# Tuning a minibinder against an RloB domain

The starting design is a 64-residue minibinder that lays a helix and a strand against its target, an RloB domain-containing protein from Pseudactinotalea sp. HY158. Every structure and binding outcome here is predicted, and none is measured.

Target sequence: MDPGSVCLVDVDTHTTLKSAIETAQREGIDLLVTRLKFETWLYWHVSESRAAHSTRQLDELMSKHKLLRDGKHLATHFPFASVDDAIRTARAADLSLGSCRCGPDPSSGMPVLVELMRGLTPRT

Starting binder sequence: MLELLLKLFEKNPELVPLVSSFPESEEEGDLPSAAFRNKKGRKIYIFFNKKTGIIRVVISPKNQ

Predicted starting complex, target first:
């Protein structure tokens, strides 16, 4: 078993994501997908809500909670310590959470990466 | 995604930033971006590929 190598991607509307998943499965690469974009993972640090299903809805929620500064940097008050809450929410949103899959809308494979970085065996 | 991800790791108290030489990535075009060490002593290297937009995270095995 090789050292962990993990690739991170967001969902977009291009067909290339499906091809990337197939390639990662064939090559044994841990591909982790966030649907629709990485900000879903960030938002779950302050909320358990799975109600946002568009970029616009997610951007409005990020703005409401003031999680980004200038639209591009994490706010200084971002609750970095709430990562375990985000993990719990992501796993509730996708009971089959794991690598090489695009989960439901919304979902994020980020718990796998966090657990690997902590030196744990991810629950998948 | 890269800038946001790096900030998340920089602020994670379980990770310590490293100034380290990077291992060679298996993928051509991957550029070194950041390195960290976790509480268990494992080194974590982050690469970004501008051509593909993919972030790759390589976690070294724990030495014994």

The binder's fourth strand runs alongside the target's Gly4 to Leu8, forming backbone hydrogen bonds through its own Ile55, Val57 and Ile59. Its first helix covers a hydrophobic patch made of target Phe38, Leu42, Leu74, Phe78 and Phe80. Binder Phe9, Leu15 and Ile44 gather around target Met117, near the end of a helix.

Each variant is made from the running best, initially this design, and compared with it. Substitutions always refer to the binder.

## 1. L5I, K11R and V58L

Binder Leu5 and Lys11, both helical, meet target Leu8 and Phe38, and target Phe80, respectively. Binder Val58 grazes target Gly4 and Ser5. Is this variant predicted to be a stronger or weaker binder than the running best?

Neither: it is about on par and is set aside. The new side chains keep much the same partners, which probably explains the tolerance.

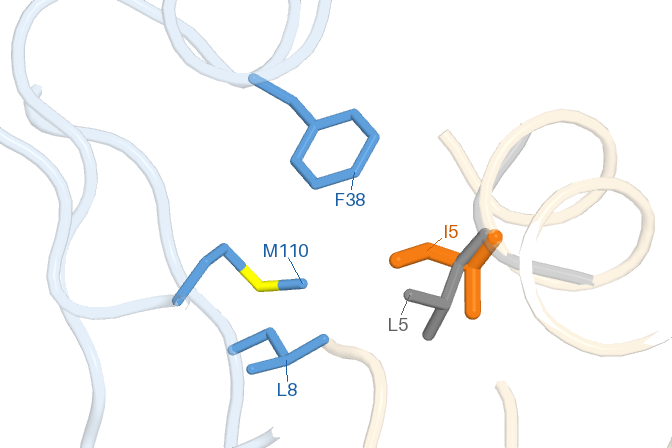
L5I near target Leu8, Phe38 and Met110, with the old side chain gray, the new one orange and target residues blue. Each close-up shows one of several predicted models, with close polar atoms joined by dashes; a bond that most other predictions lack is treated as absent in the text.

## 2. E14D and L15N

Binder Glu14, in a loop, forms a salt bridge with target Arg118, while the adjoining Leu15 rests against target Met117. Does this variant show enhanced predicted affinity over the running best?

No, it is comparable, and the starting design stays. Neither new residue holds a steady contact. The binder's Leu4 shifts toward target Glu39, and its Asn12 and Pro13 reach target Phe80, so the old contacts may be dispensable or offset by this rearrangement.

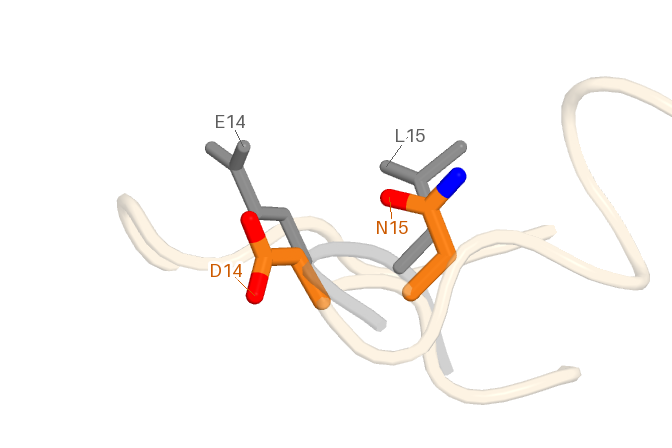
E14D and L15N, with the old binder overlaid on the new pose and no target residue near enough to draw.

## 3. N12M, K40Q and S60K

Of these binder loop residues, only Lys40 steadily touches the target, at Gly119. True or false: this variant is predicted to bind less tightly than the running best.

False; it is predicted to bind more tightly, and all three substitutions carry forward. Binder Gln40 hydrogen-bonds to the backbone of target Gly119, binder Met12 brushes target Val114 and Arg118, and binder Lys60 has no steady partner. The amide or the added nonpolar surface could help, but the credit cannot be divided.

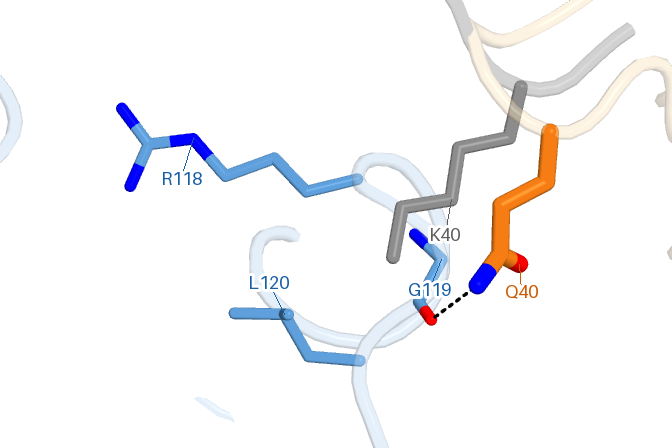
K40Q beside target Arg118, Gly119 and Leu120.

## 4. L15A

Leu15, in the binder's first strand, leans on target Met117. Is the L15A variant modelled as a stronger or weaker binder than the running best?

Neither, so leucine stays. Alanine still reaches target Met117, and binder Met12 settles against it too, though the hydrogen bonds from binder Asn38 and Gln40 disappear. A large side chain seems unnecessary here.

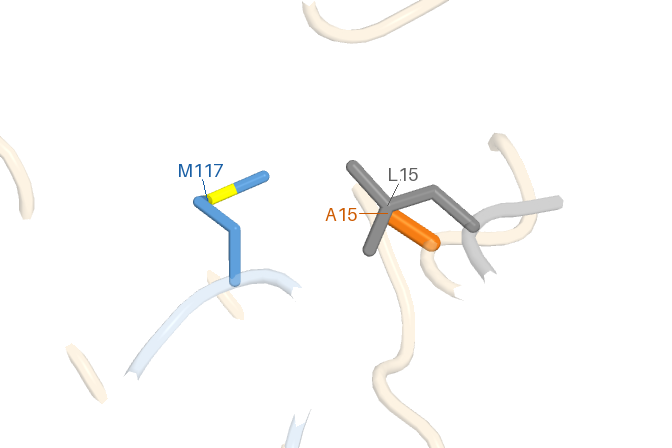
L15A next to target Met117.

## 5. L8M, L15V and R56L

Binder Leu8 sits among target Phe38, Leu42, Leu74, Phe78 and Phe80. Binder Leu15 and Arg56 touch target Met117 and Cys7, respectively. Does this variant show enhanced computed affinity over the running best?

No, it is diminished. Binder Met8 gains target Trp41 but loses Leu74 and Phe78, binder Val15 keeps its contact, and binder Leu56 only skims the target strand. Since position 15 tolerates other changes, poorer fit at 8 or 56 is the likelier cause.

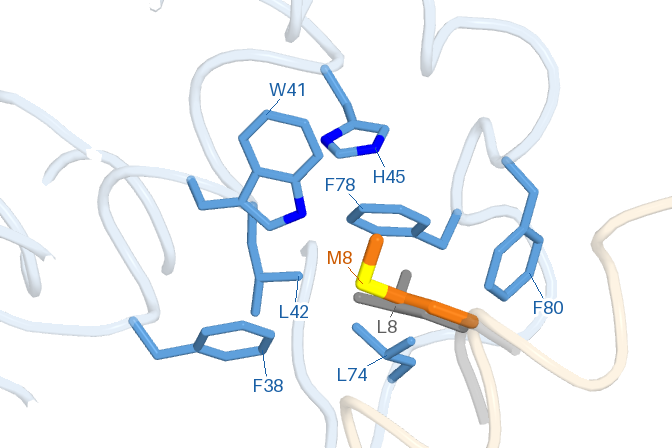
L8M among target Phe38, Trp41, Leu42, Leu74, Phe78 and Phe80.

## 6. M1W, I44Y and R56W

Binder Met1 contacts target Leu8, Asp10 and Phe38. From the binder's strands, Ile44 meets target Met117 and Arg56 meets target Cys7. True or false: this variant is expected to bind less tightly than the running best.

True, and it is dropped. Binder Tyr44 hydrogen-bonds to the backbone of target Leu116, and binder Trp56 spreads to target Ser5 and Ile29. However, binder Trp1 lacks the contact with target Asp10, and binder Gln40 leaves target Gly119. The bulky rings may win local contacts at the expense of overall fit.

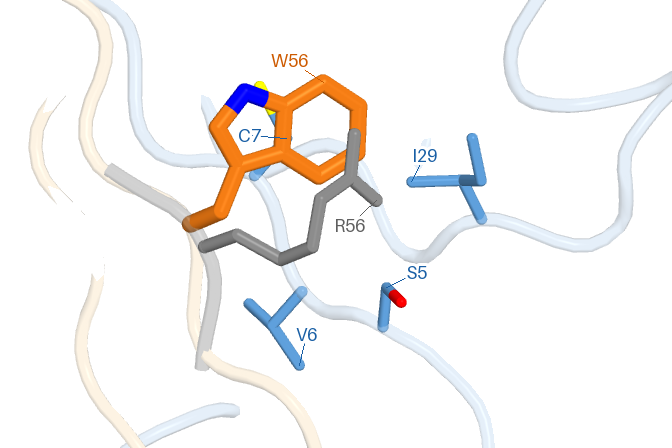
R56W beside target Ser5, Val6, Cys7 and Ile29.

## 7. L5I and M12V

Binder Leu5 lies against target Leu8 and Phe38, and binder Met12 lightly touches target Val114 and Arg118. Is this variant predicted to be a stronger or weaker binder than the running best?

Weaker. Binder Ile5 adds target Met110 and binder Val12 rests on target Arg118, so the contacts do not explain the decline. L5I appears without evident cost in variant 1, which points tentatively to M12V.

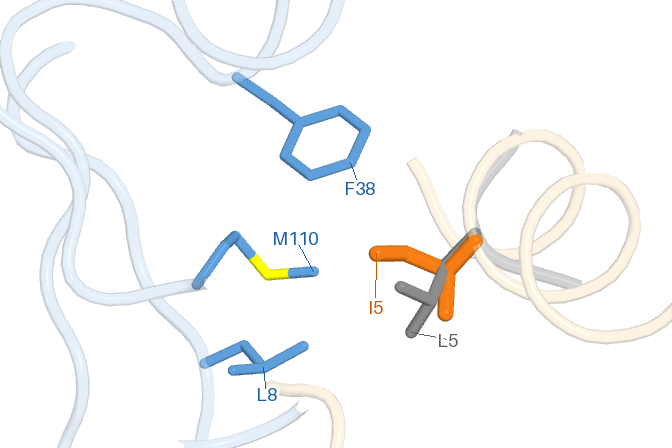
L5I with target Leu8, Phe38 and Met110.

## 8. L8F and I54V

Binder Leu8 occupies the hydrophobic patch, while binder Ile54, on the pairing strand, touches target Cys7. Does this variant show enhanced modelled affinity over the running best?

No, it is diminished. Binder Phe8 reaches target Trp41 and His45 but gives up Phe38 and Leu74, while binder Val54 keeps target Cys7 and adds Val9. The rigid ring may suit the patch less well than branched leucine, although neither substitution is tested alone.

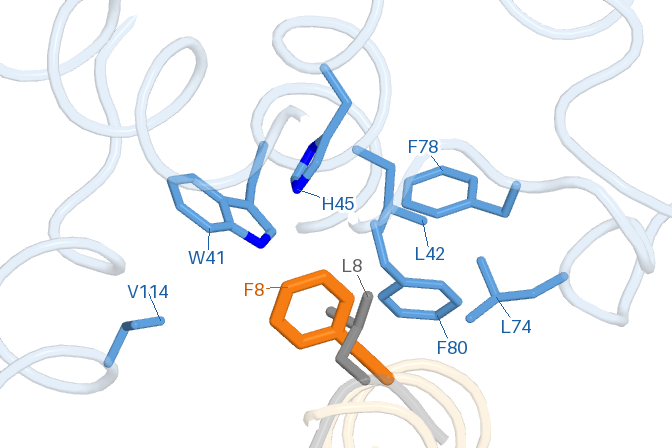
L8F among target Trp41, Leu42, His45, Leu74, Phe78 and Phe80.

## 9. V58F

Val58, on the binder's pairing strand, makes only glancing contact with target Gly4 and Ser5. True or false: the V58F variant is predicted to bind less tightly than the running best.

False; predicted binding is roughly equal, and valine stays. The ring lies against target Ser5, a small polar residue that probably offers little hydrophobic surface to bury.

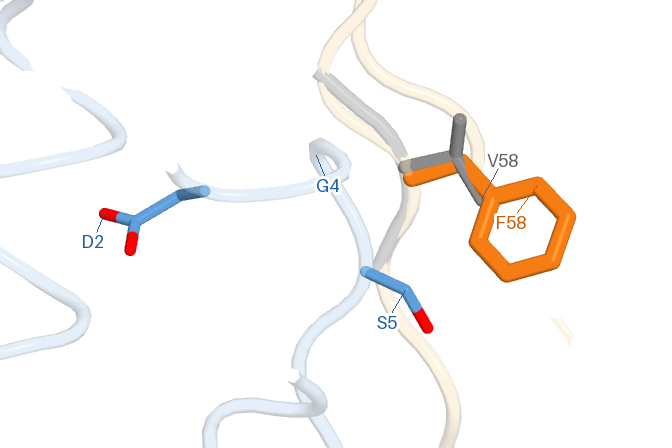
V58F near target Asp2, Gly4 and Ser5.

## 10. L4K and I55V

Leu4, on the binder's helix, touches target Phe38, His73 and Leu74. Binder Ile55 pairs with target Leu8. Is this variant computed to be a stronger or weaker binder than the running best?

Stronger, and both substitutions carry forward. Binder Lys4 forms a salt bridge with target Glu39, hydrogen-bonds to the backbone of target Lys72, and lies along target Leu68 and Leu74. Binder Val55 preserves the old contacts. Lysine is the likelier contributor, since its hydrocarbon stem and charged tip suit a hydrophobic patch with an acidic rim.

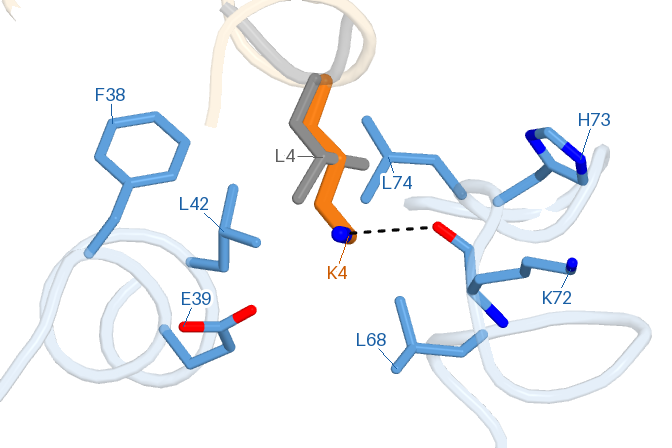
L4K with target Phe38, Glu39, Leu68, Lys72, His73 and Leu74.

## 11. K4L, I59M and K60Y

Binder Lys4 bridges to target Glu39, binder Ile59 touches target Leu116, and binder Lys60 has no steady partner. Does this variant show enhanced predicted affinity over the running best?

No, it is greatly diminished. Binder Leu4 returns to its earlier neighbors, giving up the salt bridge and hydrogen bond. Binder Met59 keeps target Leu116 and pairs with Gly4, while binder Tyr60 meets target Pro3. The lost polar contacts plausibly matter, though the other substitutions may add to the damage.

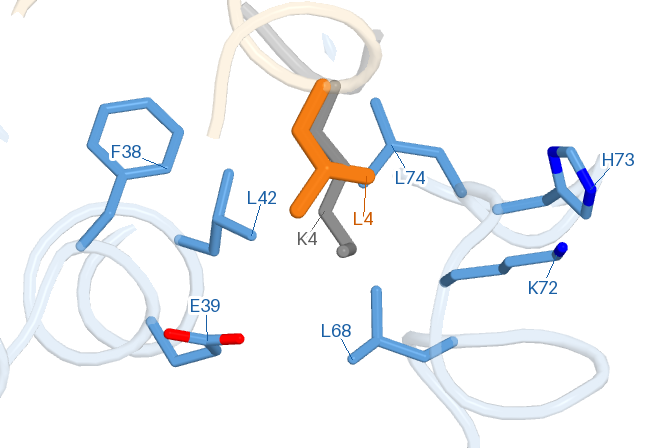
K4L with target Phe38, Glu39, Leu68, Lys72, His73 and Leu74.

## 12. Q40E

In the running best, the binder's loop residue Gln40 rests against target Gly119. True or false: the Q40E variant is modelled to bind less tightly than the running best.

True, so glutamine stays. Glutamate keeps the contact, leaving no obvious structural explanation. Its negative charge may be unwelcome near the exposed backbone carbonyls at the end of the target helix.

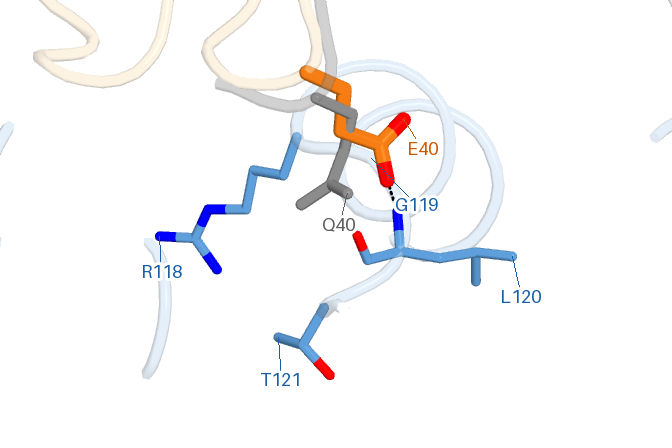
Q40E beside target Arg118, Gly119, Leu120 and Thr121.

## 13. L5V

Binder Leu5 reaches from the helix to target Leu8 and Phe38. Is the L5V variant expected to be a stronger or weaker binder than the running best?

Neither: it is about level and is not kept. Valine retains both partners, suggesting that a smaller aliphatic side chain covers this spot adequately.

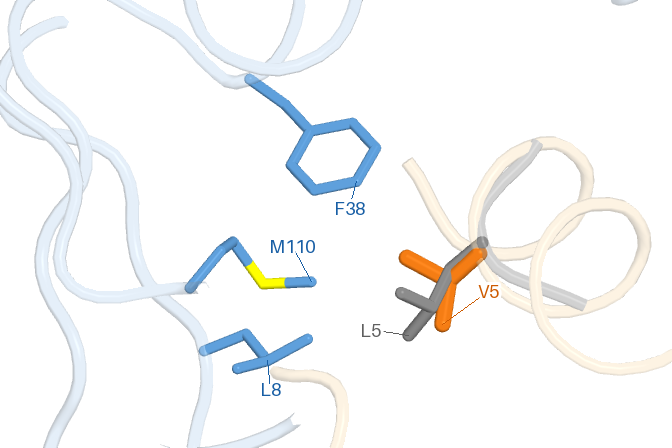
L5V near target Leu8, Phe38 and Met110.

## 14. Q40K

Binder Gln40, which touches target Gly119, returns to the original lysine. Does this variant show enhanced computed affinity over the running best?

No, it is comparable, and glutamine stays. Lysine makes the same contact. The site appears to accept a neutral or positive residue better than a negative one, and the gain in variant 3 may owe more to its other substitutions.

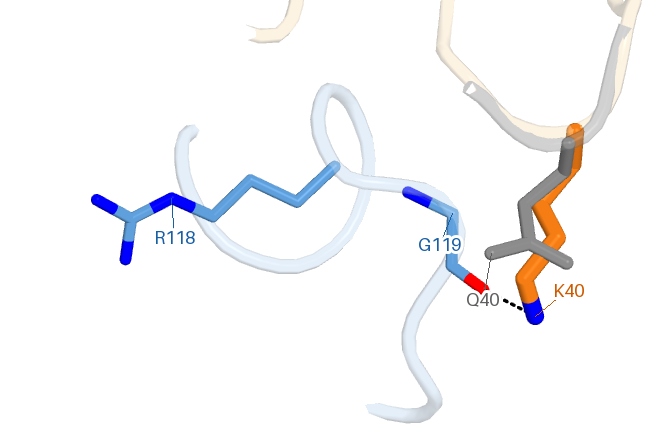
Q40K next to target Arg118 and Gly119.

## 15. K4L, Q40K and V55I

Three binder positions revert: Lys4, which engages target Glu39 and Lys72; Gln40, beside target Gly119; and Val55, paired with target Leu8. True or false: this variant is predicted to bind less tightly than the running best.

True, and it is dropped. Binder Leu4 again lacks the polar contacts, while binder Lys40 and Ile55 keep their predecessors' partners. Q40K alone changes little, so K4L is the leading suspect, though V55I cannot be excluded.

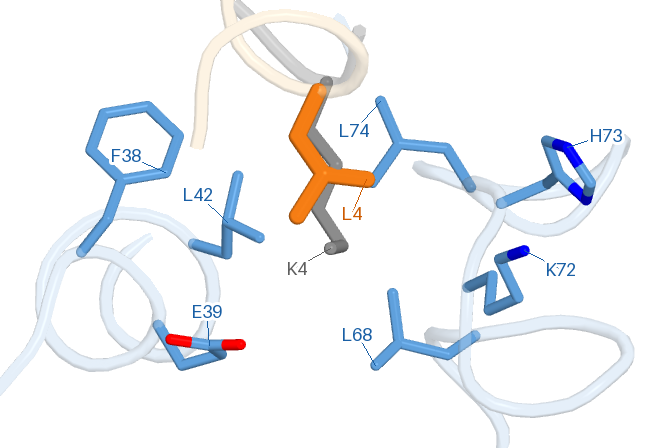
K4L among target Phe38, Glu39, Leu42, Leu68, Lys72, His73 and Leu74.

## 16. I44V and R56K

On the binder's strands, Ile44 contacts target Met117 and Arg56 contacts target Cys7. Is this variant modelled as a stronger or weaker binder than the running best?

Weaker. Both new residues keep those partners, so the contacts do not account for it. The smaller side chains may fit less snugly, but either substitution could be responsible.

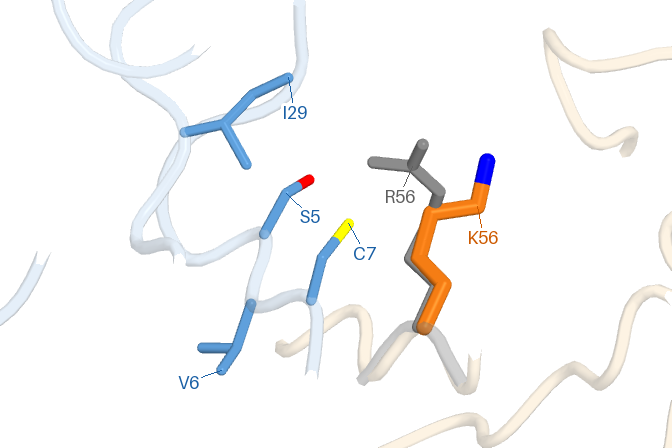
R56K beside target Ser5, Val6, Cys7 and Ile29.

## 17. F9M

Phe9, on the binder's helix, presses against target Leu113 and Met117. Does the F9M variant show enhanced predicted affinity over the running best?

Yes, it is enhanced, and F9M is kept. Binder Met9 retains only target Met117, but contacts appear elsewhere: binder Glu3 hydrogen-bonds to target His73, binder Lys4 reaches target Phe38, and binder Met12 meets target Met117. Flexible methionine may let the helix settle better than the rigid ring does.

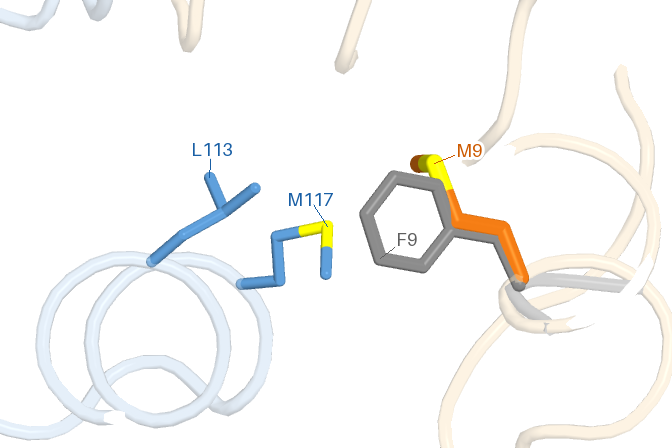
F9M with target Leu113 and Met117.

## What this target wants from a binder

Variant 17 is the overall best, carrying L4K, F9M, N12M, K40Q, I55V and S60K. It is predicted to bind far better than the starting design, and its modelled interface is confident.

Final binder sequence: MLEKLLKLMEKMPELVPLVSSFPESEEEGDLPSAAFRNKQGRKIYIFFNKKTGIVRVVIKPKNQ

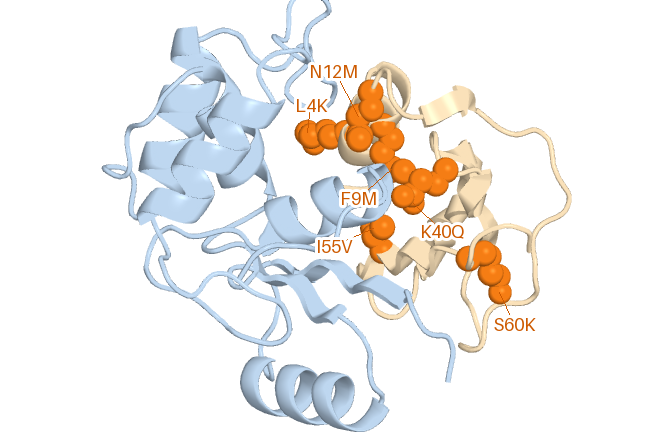
The final complex, with the target pale blue, the binder pale orange and side chains that differ from the start as orange spheres.

The predictions favor a helix that matches both the hydrophobic patch and its polar rim. Leucine at binder position 8 fills the patch, while lysine at 4 reaches target Glu39 and the backbone of target Lys72. Both preferences are inferred from combined substitutions. The clearest single gain is methionine over phenylalanine at binder position 9, which joins the binder's Met12 and Ile44 around target Met117.

The favored design also keeps the backbone pairing through binder Val55, Val57 and Ile59, with binder Arg56 against target Cys7. There is latitude at binder positions 5 and 15, which accept smaller side chains, at 58, which accepts a ring, and at 40, which takes glutamine or lysine.

The predictions argue against glutamate at binder position 40 and, less certainly, against valine at 12, methionine or phenylalanine at 8, and replacing the binder's Lys4, Ile44 or Arg56. They also disfavor the added bulk of aromatic rings at 1, 44 and 56 together, despite the new contacts those rings bring.